# Reading an antibody interface on TonB

A glutamate jutted from an exposed strand of TonB, an energy transducer from Shewanella, with a valine on either side. Facing it was the antibody Fv whose variants we will follow.

Target sequence: MDKATQHCQVIGNMRPWSVDQEQRPLFRAVPGYPIQYARMSREGWVNVEVTVNEQGFVSHVEVLDSKGGKQFETETVKAVSKWRYAPKFVDGKPVSAKTWSKISCTL

Starting Fv: VH: QVQLQQSGPRLVRPSQTLSLTCAISGDSISDSYSRWSWIRQSPSRGLEWLGRTYYQSKWYNDYAVSVKSRITVNPDTSRNQFTLQLNSVTPEDTALYYCARTHRRSGEGSSFAFDYWGQGTLVTVSS VL: QSALTQPASVSGSPGQSITISCTGTSSDGGNINLLNWYQQHPDKAPKVLLYEVSKRASGVSSRFSGSKSGNTASLTISGLQAEDQADYHCSSYSLTPPYVFGGGTKLTVL

Co-folded model of the target and the binder:
Amino acid sequence: MDKATQHCQVIGNMRPWSVDQEQRPLFRAVPGYPIQYARMSREGWVNVEVTVNEQGFVSHVEVLDSKGGKQFETETVKAVSKWRYAPKFVDGKPVSAKTWSKISCTL
Amino acid sequence: QVQLQQSGPRLVRPSQTLSLTCAISGDSISDSYSRWSWIRQSPSRGLEWLGRTYYQSKWYNDYAVSVKSRITVNPDTSRNQFTLQLNSVTPEDTALYYCARTHRRSGEGSSFAFDYWGQGTLVTVSS
Amino acid sequence: QSALTQPASVSGSPGQSITISCTGTSSDGGNINLLNWYQQHPDKAPKVLLYEVSKRASGVSSRFSGSKSGNTASLTISGLQAEDQADYHCSSYSLTPPYVFGGGTKLTVL
Repeated sequence: MDKATQHCQVIGNMRPWSVDQEQRPLFRAVPGYPIQYARMSREGWVNVEVTVNEQGFVSHVEVLDSKGGKQFETETVKAVSKWRYAPKFVDGKPVSAKTWSKISCTL
Repeated sequence: QVQLQQSGPRLVRPSQTLSLTCAISGDSISDSYSRWSWIRQSPSRGLEWLGRTYYQSKWYNDYAVSVKSRITVNPDTSRNQFTLQLNSVTPEDTALYYCARTHRRSGEGSSFAFDYWGQGTLVTVSS
Repeated sequence: QSALTQPASVSGSPGQSITISCTGTSSDGGNINLLNWYQQHPDKAPKVLLYEVSKRASGVSSRFSGSKSGNTASLTISGLQAEDQADYHCSSYSLTPPYVFGGGTKLTVL
């Protein structure tokens, strides 16, 4: 089975313009494609809100909306929870802050 | 049909803790697509979101920065209800307090609108 | 805290169409695509009218419609009726805090 044609990928950030330093992604694992959905030729996407703590780790993932089924949400949350960022800085101090991302899963 | 029924005292003295309860019927407080909030309304500030609790594999809370040091929102799964505790109140905390729900369906748009509200509790903070 | 700007009041006569605006900034108004509208009659809790800018909540008349342009959302009420006299609130989902509300608009039906 050729897994090179099926994949999930980050296709953009849904963040507003900010006047302060933004969190910059350092590592973003790609979600796994749900096996049953791949066999059914099902595609989808997930918009998430990512909470990045003062250490640059993801402390929470909130699904904002999605299409294609719950397993896309599950795989996306699992992968995004492992993401790493440079934290946001305010007055030279790292702070917890949120950002938005969209993940698309296509065959 | 979802209903939110509020209860709690309407008069609180300054420096005391404001406590309110919101009982849920027609939904489960641990529904992973539901978020349970407290919102207050005053003539000077309009509607102001205070905090929420929700279950997504475990319990989470988010609080407004303006009250984060004084607020606690707790679920009670056995009674299918959630509470607001706001410590160290001042007359500026006088407001009409509401509980409200947001609910998202999987695979469809967003649901960040508060679709069900409690009846409201006017809490007066005065000495 | 983030703010959405609404006019304090608007008025119209029965049968007319009126529009209420809600304007945010990119730094504090939240995501315009997640903007909601609520109707609030005196002594009652708010009731959701529209979500995601233009989607009507269950049971809401098609006289209520929503649109957006730039960083401004608009609620339009066509065929204005006496019972439409109420306060109208916009809200959005923001990064900090998660929920922001506009200051509200009092609609008077003349």

That glutamate was Glu62, numbering sequentially along each chain. Antibody residues are marked heavy or light, and all others belong to the target. Every structure and outcome here was computed, and none was measured at the bench.

## 1. Heavy Y33E + R35S + Y54T

Heavy Tyr33 grazed Lys70 and Glu73, heavy Arg35 formed a salt bridge with Glu62, and heavy Tyr54 lay against His60 and hydrogen-bonded to it. The predicted effect of these swaps was far weaker binding. The variant could not be placed reliably on the target. Losing a salt bridge and an aromatic contact plausibly hurt, though no single swap could be blamed.

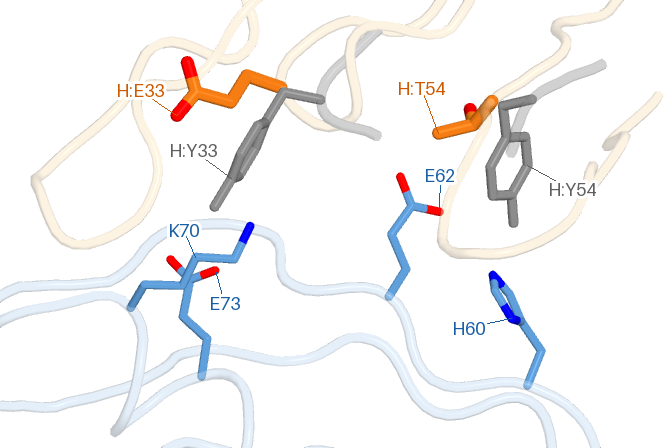
Heavy Y54T and Y33E with target His60, Glu62, Lys70 and Glu73, showing old side chains in gray, new ones in orange and target residues in blue. Only one of the repeated predictions is pictured each time, with dashes for its possible hydrogen bonds; the description keeps to bonds found in a majority of the models.

## 2. Heavy S106R

Heavy Ser106, in CDR-H3, rested against Lys70. With arginine there, predicted affinity improved, and this became the running best. The arginine only brushed Ser66, but heavy Arg35 and heavy Gln56 gained hydrogen bonds to the Val63 backbone, while heavy Gly107 lost one to Ser66. The benefit may have come indirectly, through a shifted fit.

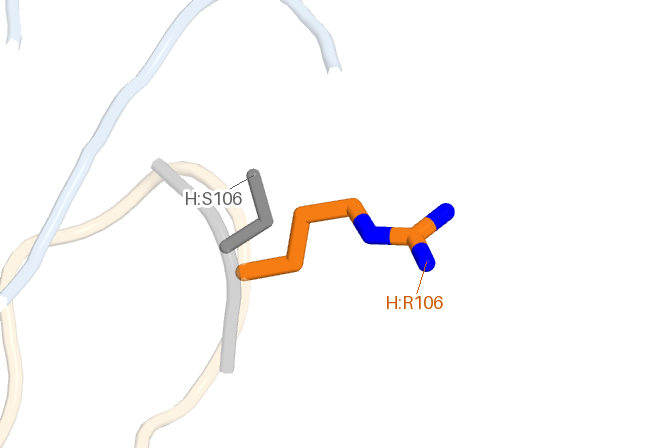
Heavy S106R, with the old binder laid onto the new pose and no target residue near enough to draw.

## 3. Light G30V

Light Gly30, in CDR-L1, shared a backbone-to-backbone hydrogen bond with Trp17. The valine variant's computed affinity came out behind the running best. Valine held no steady contact, perhaps because it restricted a backbone shape open to glycine.

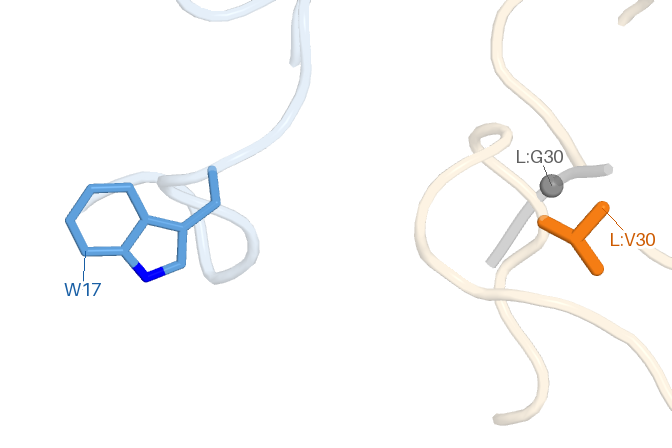
Light G30V beside target Trp17.

## 4. Heavy K58N + light G30V + light L95M

Heavy Lys58 had no lasting contact, light Gly30 bonded to Trp17, and light Leu95 lay against Lys98, Thr99 and Trp100. In this variant, modelled binding was stronger than in the running best, and all three swaps were carried forward.

Heavy Asn58 stayed out of contact, light Val30 skimmed Trp17, and light Met95 touched Arg15, Glu49, Lys98 and Thr99. Notice that the valine had hurt on its own. Its companions apparently offset or altered its effect, but the contacts did not reveal how.

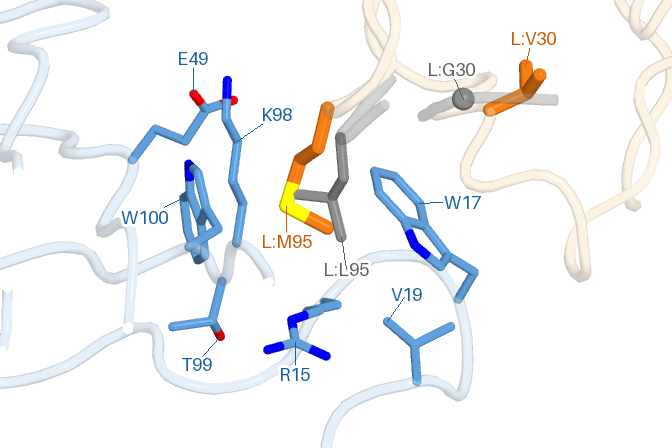
Light L95M and G30V among target Arg15, Trp17, Glu49, Lys98, Thr99 and Trp100.

## 5. Heavy R35Y

Heavy Arg35, in CDR-H1, now held both the Glu62 salt bridge and a hydrogen bond to the Val63 backbone. The predicted effect of tyrosine was a large reduction in binding. Tyrosine hydrogen-bonded to both partners, but it brought no charge, and heavy Gln56 lost its bond to the Val61 backbone. A neutral donor seemed a poor substitute for a cation beside this carboxylate.

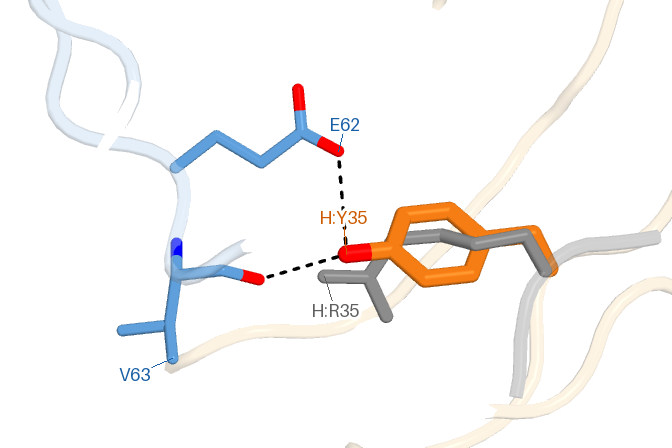
Heavy R35Y facing target Glu62 and Val63.

## 6. Heavy Y33F

Heavy Tyr33 made only glancing contact with Lys70 and Glu73. The phenylalanine variant showed reduced binding in the prediction. Without its hydroxyl, the ring had no steady partner, and elsewhere heavy Asp62 lost a salt bridge with Lys98. A polar tip may have suited this charged stretch of helix.

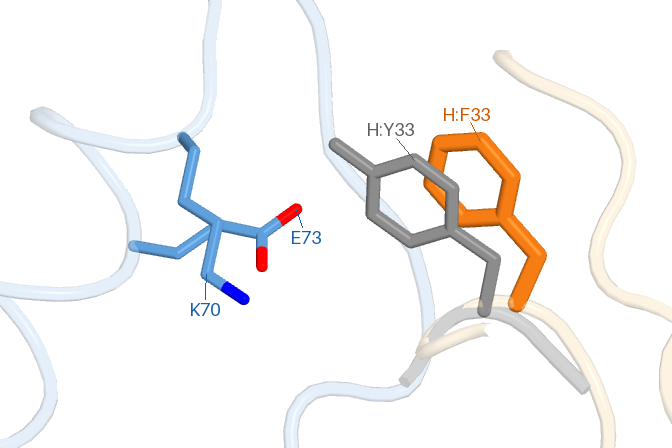
Heavy Y33F near target Lys70 and Glu73.

## 7. Light Y93R

Light Tyr93, in CDR-L3, hydrogen-bonded to Glu49 and leaned on Leu64. The expected effect of arginine was stronger binding, and the swap joined the running best.

Light Arg93 formed salt bridges with both Glu49 and Glu62 and lay against Trp100, which light Leu34 now touched too. This mirrored step 5: at both positions, arginine outranked tyrosine beside the target's glutamates, probably because it complemented their charge.

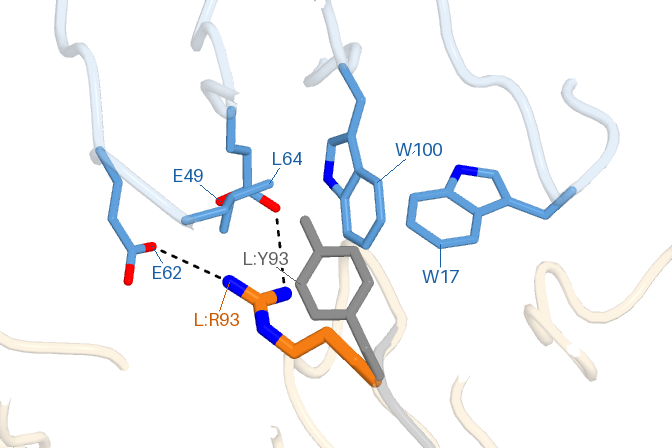
Light Y93R with target Trp17, Glu49, Glu62, Leu64 and Trp100.

## 8. Light M95F

Light Met95 now nestled against Trp17, Lys98, Thr99 and Trp100. With phenylalanine, predicted affinity was about maintained, so methionine stayed. The ring met the same residues, suggesting that this patch accepted more than one hydrophobic shape.

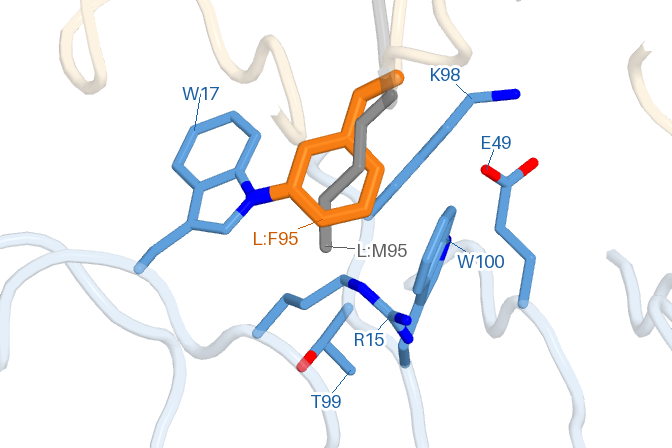
Light M95F against target Trp17, Lys98, Thr99 and Trp100.

## 9. Light M95L

On that same patch, light Met95 was returned to leucine. Computed affinity came out roughly even with the running best, which was retained. Leucine kept Trp17, Lys98 and Trp100 but let go of Thr99. Methionine had no clear edge in this background, another reason not to credit it alone for step 4.

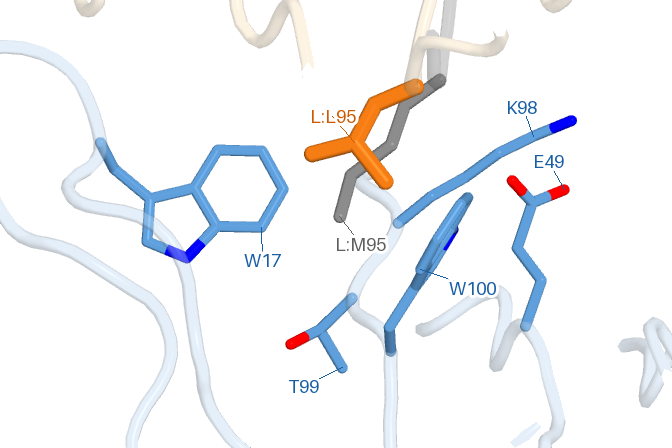
Light M95L with target Trp17, Glu49, Lys98, Thr99 and Trp100.

## 10. Heavy R35T + heavy Y54E + light N31P

Heavy Arg35 engaged Glu62 and Val63, heavy Tyr54 bonded to His60 and rested on Glu62, and light Asn31 touched Trp17. In this variant, modelled binding was far weaker than in the running best.

Heavy Thr35 and light Pro31 found no steady partners. Heavy Glu54 kept the His60 bond but put a negative charge near Glu62. Trading attraction for repulsion was a plausible cause, although the swaps' shares could not be separated.

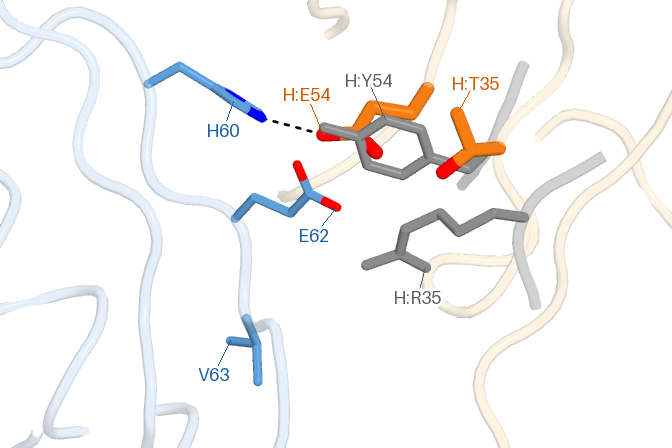
Heavy Y54E and R35T opposite target His60, Glu62 and Val63.

## 11. Heavy Q56W + heavy G107Q + light S26N

Heavy Gln56, in CDR-H2, hydrogen-bonded to the backbones of Val61 and Val63. Heavy Gly107 brushed Ser66 and Lys67, and the backbone of light Ser26 bonded to Ser18. The predicted effect of the three swaps was a reduction in binding.

Heavy Trp56 lay against Val63 and Glu73 without those backbone bonds, and neither of the other new residues held a contact. Added bulk apparently did not repay the lost hydrogen bonds.

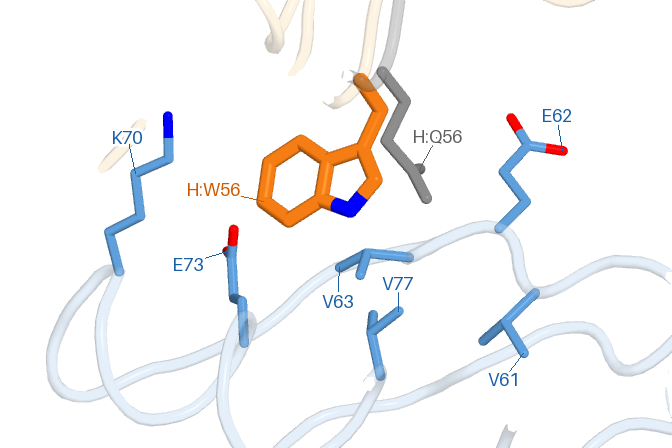
Heavy Q56W among target Val61, Glu62, Val63, Lys70, Glu73 and Val77.

## 12. Heavy Q56R

Here heavy Gln56 changed alone. Besides bonding to the strand's backbone, it had fitted against Glu62 and Val63. The arginine variant showed greatly reduced binding in the model.

Arginine merely skimmed the strand and Val77, and heavy Arg35 lost its Val63 bond, as it had in step 11. Positive charge near Glu62 was evidently not enough. This position seemed to need a compact amide, able both to donate and to accept hydrogen bonds.

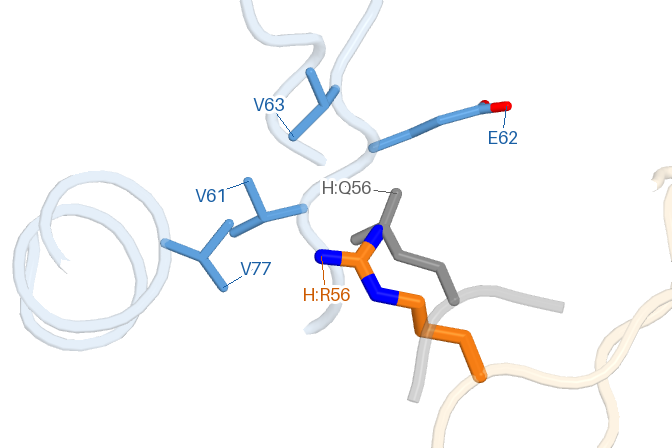
Heavy Q56R beside target Val61, Glu62, Val63 and Val77.

## 13. Heavy G107N

Heavy Gly107 sat at the fringe, just reaching Ser66 and Lys67. With asparagine, predicted binding was neither stronger nor weaker, and glycine stayed. The new side chain made no lasting contact, so presumably little was gained or lost.

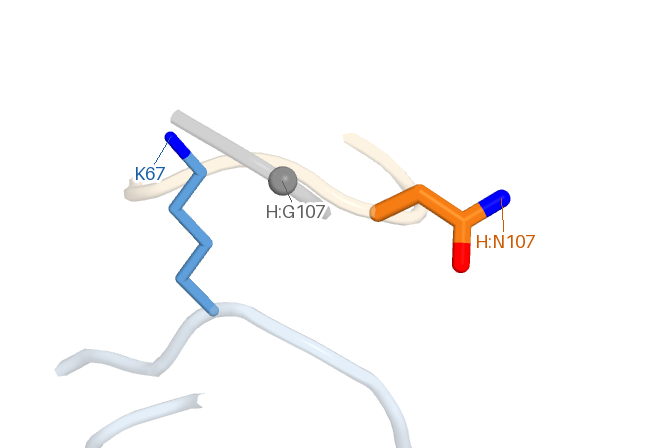
Heavy G107N near target Lys67.

## 14. Heavy S110G

Heavy Ser110 hydrogen-bonded to the Leu64 backbone, touched Asp65 and bonded to it through its own backbone. With glycine, predicted affinity held about level, and the running best stood. Glycine kept none of those contacts, so the contacts did not explain the result. A hydrogen bond in a structure need not contribute much net energy.

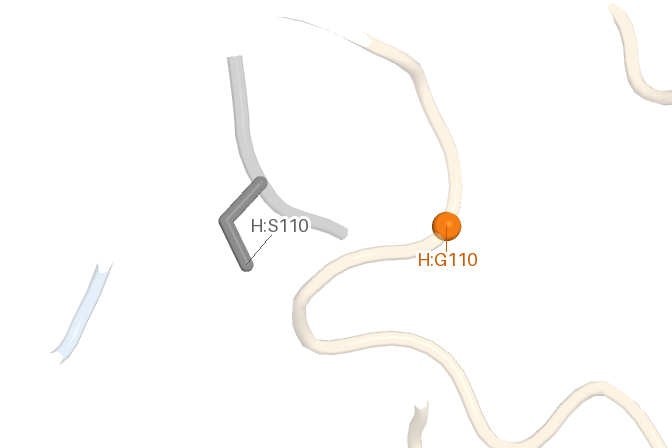
Heavy S110G, with the old binder laid onto the new pose and no target residue close enough to show.

## 15. Light G29A

Light Gly29 lightly touched Trp17 and Ser18. The alanine variant's computed affinity came out about even, and the swap was not kept. Alanine grazed Trp17, while light Asp28 gained contact with Ser18. There appeared to be room for a methyl group, but little use for one.

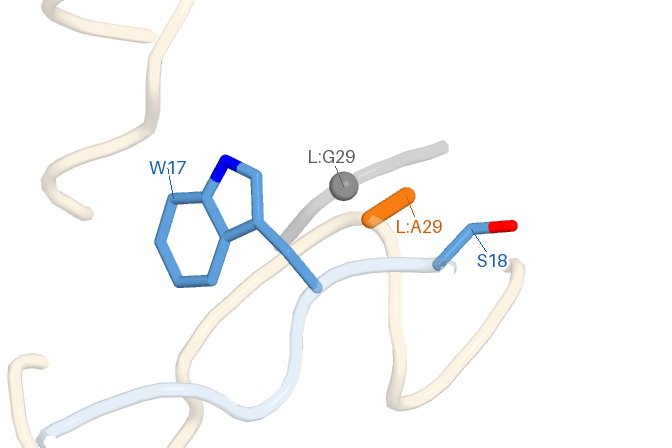
Light G29A beside target Trp17 and Ser18.

## 16. Heavy R52D + E108S + S110R

Heavy Arg52 formed a salt bridge with Glu62, heavy Glu108 brushed Ser66, and heavy Ser110 bonded to Leu64 and Asp65. The predicted effect, judged against the running best, was a large reduction in binding. No dependable bound structure emerged. Reversing a charge opposite Glu62 was a natural suspect, but crowding by heavy Arg110 was also possible, and no swap was isolated.

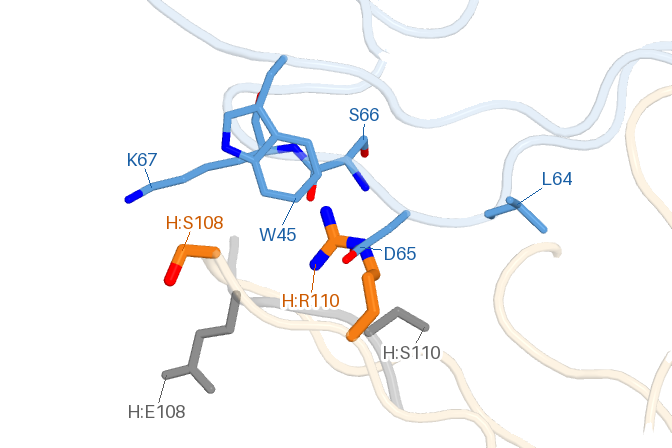
Heavy S110R and E108S, with the variant laid onto the earlier design's pose, near target Trp45, Leu64, Asp65, Ser66 and Lys67.

## What this target wanted

The best design overall came from step 7. It carried heavy K58N + S106R and light G30V + Y93R + L95M, and its predicted binding was far better than the start's, with a confidently modelled interface.

Final Fv: VH: QVQLQQSGPRLVRPSQTLSLTCAISGDSISDSYSRWSWIRQSPSRGLEWLGRTYYQSNWYNDYAVSVKSRITVNPDTSRNQFTLQLNSVTPEDTALYYCARTHRRRGEGSSFAFDYWGQGTLVTVSS VL: QSALTQPASVSGSPGQSITISCTGTSSDGVNINLLNWYQQHPDKAPKVLLYEVSKRASGVSSRFSGSKSGNTASLTISGLQAEDQADYHCSSRSMTPPYVFGGGTKLTVL

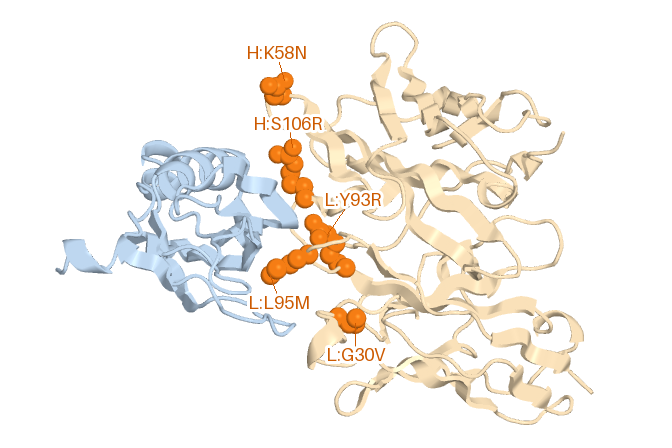
The whole final complex, with the target pale blue, the binder pale orange and side chains that differ from the start as orange spheres.

So what should you take away? The predictions favored arginines around Glu62, at heavy 35, heavy 52 and light 93, the last also reaching Glu49. Single swaps supported heavy 35 and light 93, while the case for heavy 52 was less direct. They also favored glutamine at heavy 56, bonded to the strand's backbone, and tyrosine over phenylalanine at heavy 33.

Around that core, heavy Tyr54 and heavy Tyr60 met His60, heavy Arg104 paired with Glu73, and heavy Phe112 covered Leu64, though none was varied alone. Light 95 took methionine, leucine or phenylalanine about equally against the target's tryptophans, and heavy 107, heavy 110 and light 29 tolerated modest swaps.

The predictions argued against removing positive charge beside Glu62, placing acids opposite it, or trading heavy Gln56's backbone hydrogen bonds for a larger side chain, even a positive one.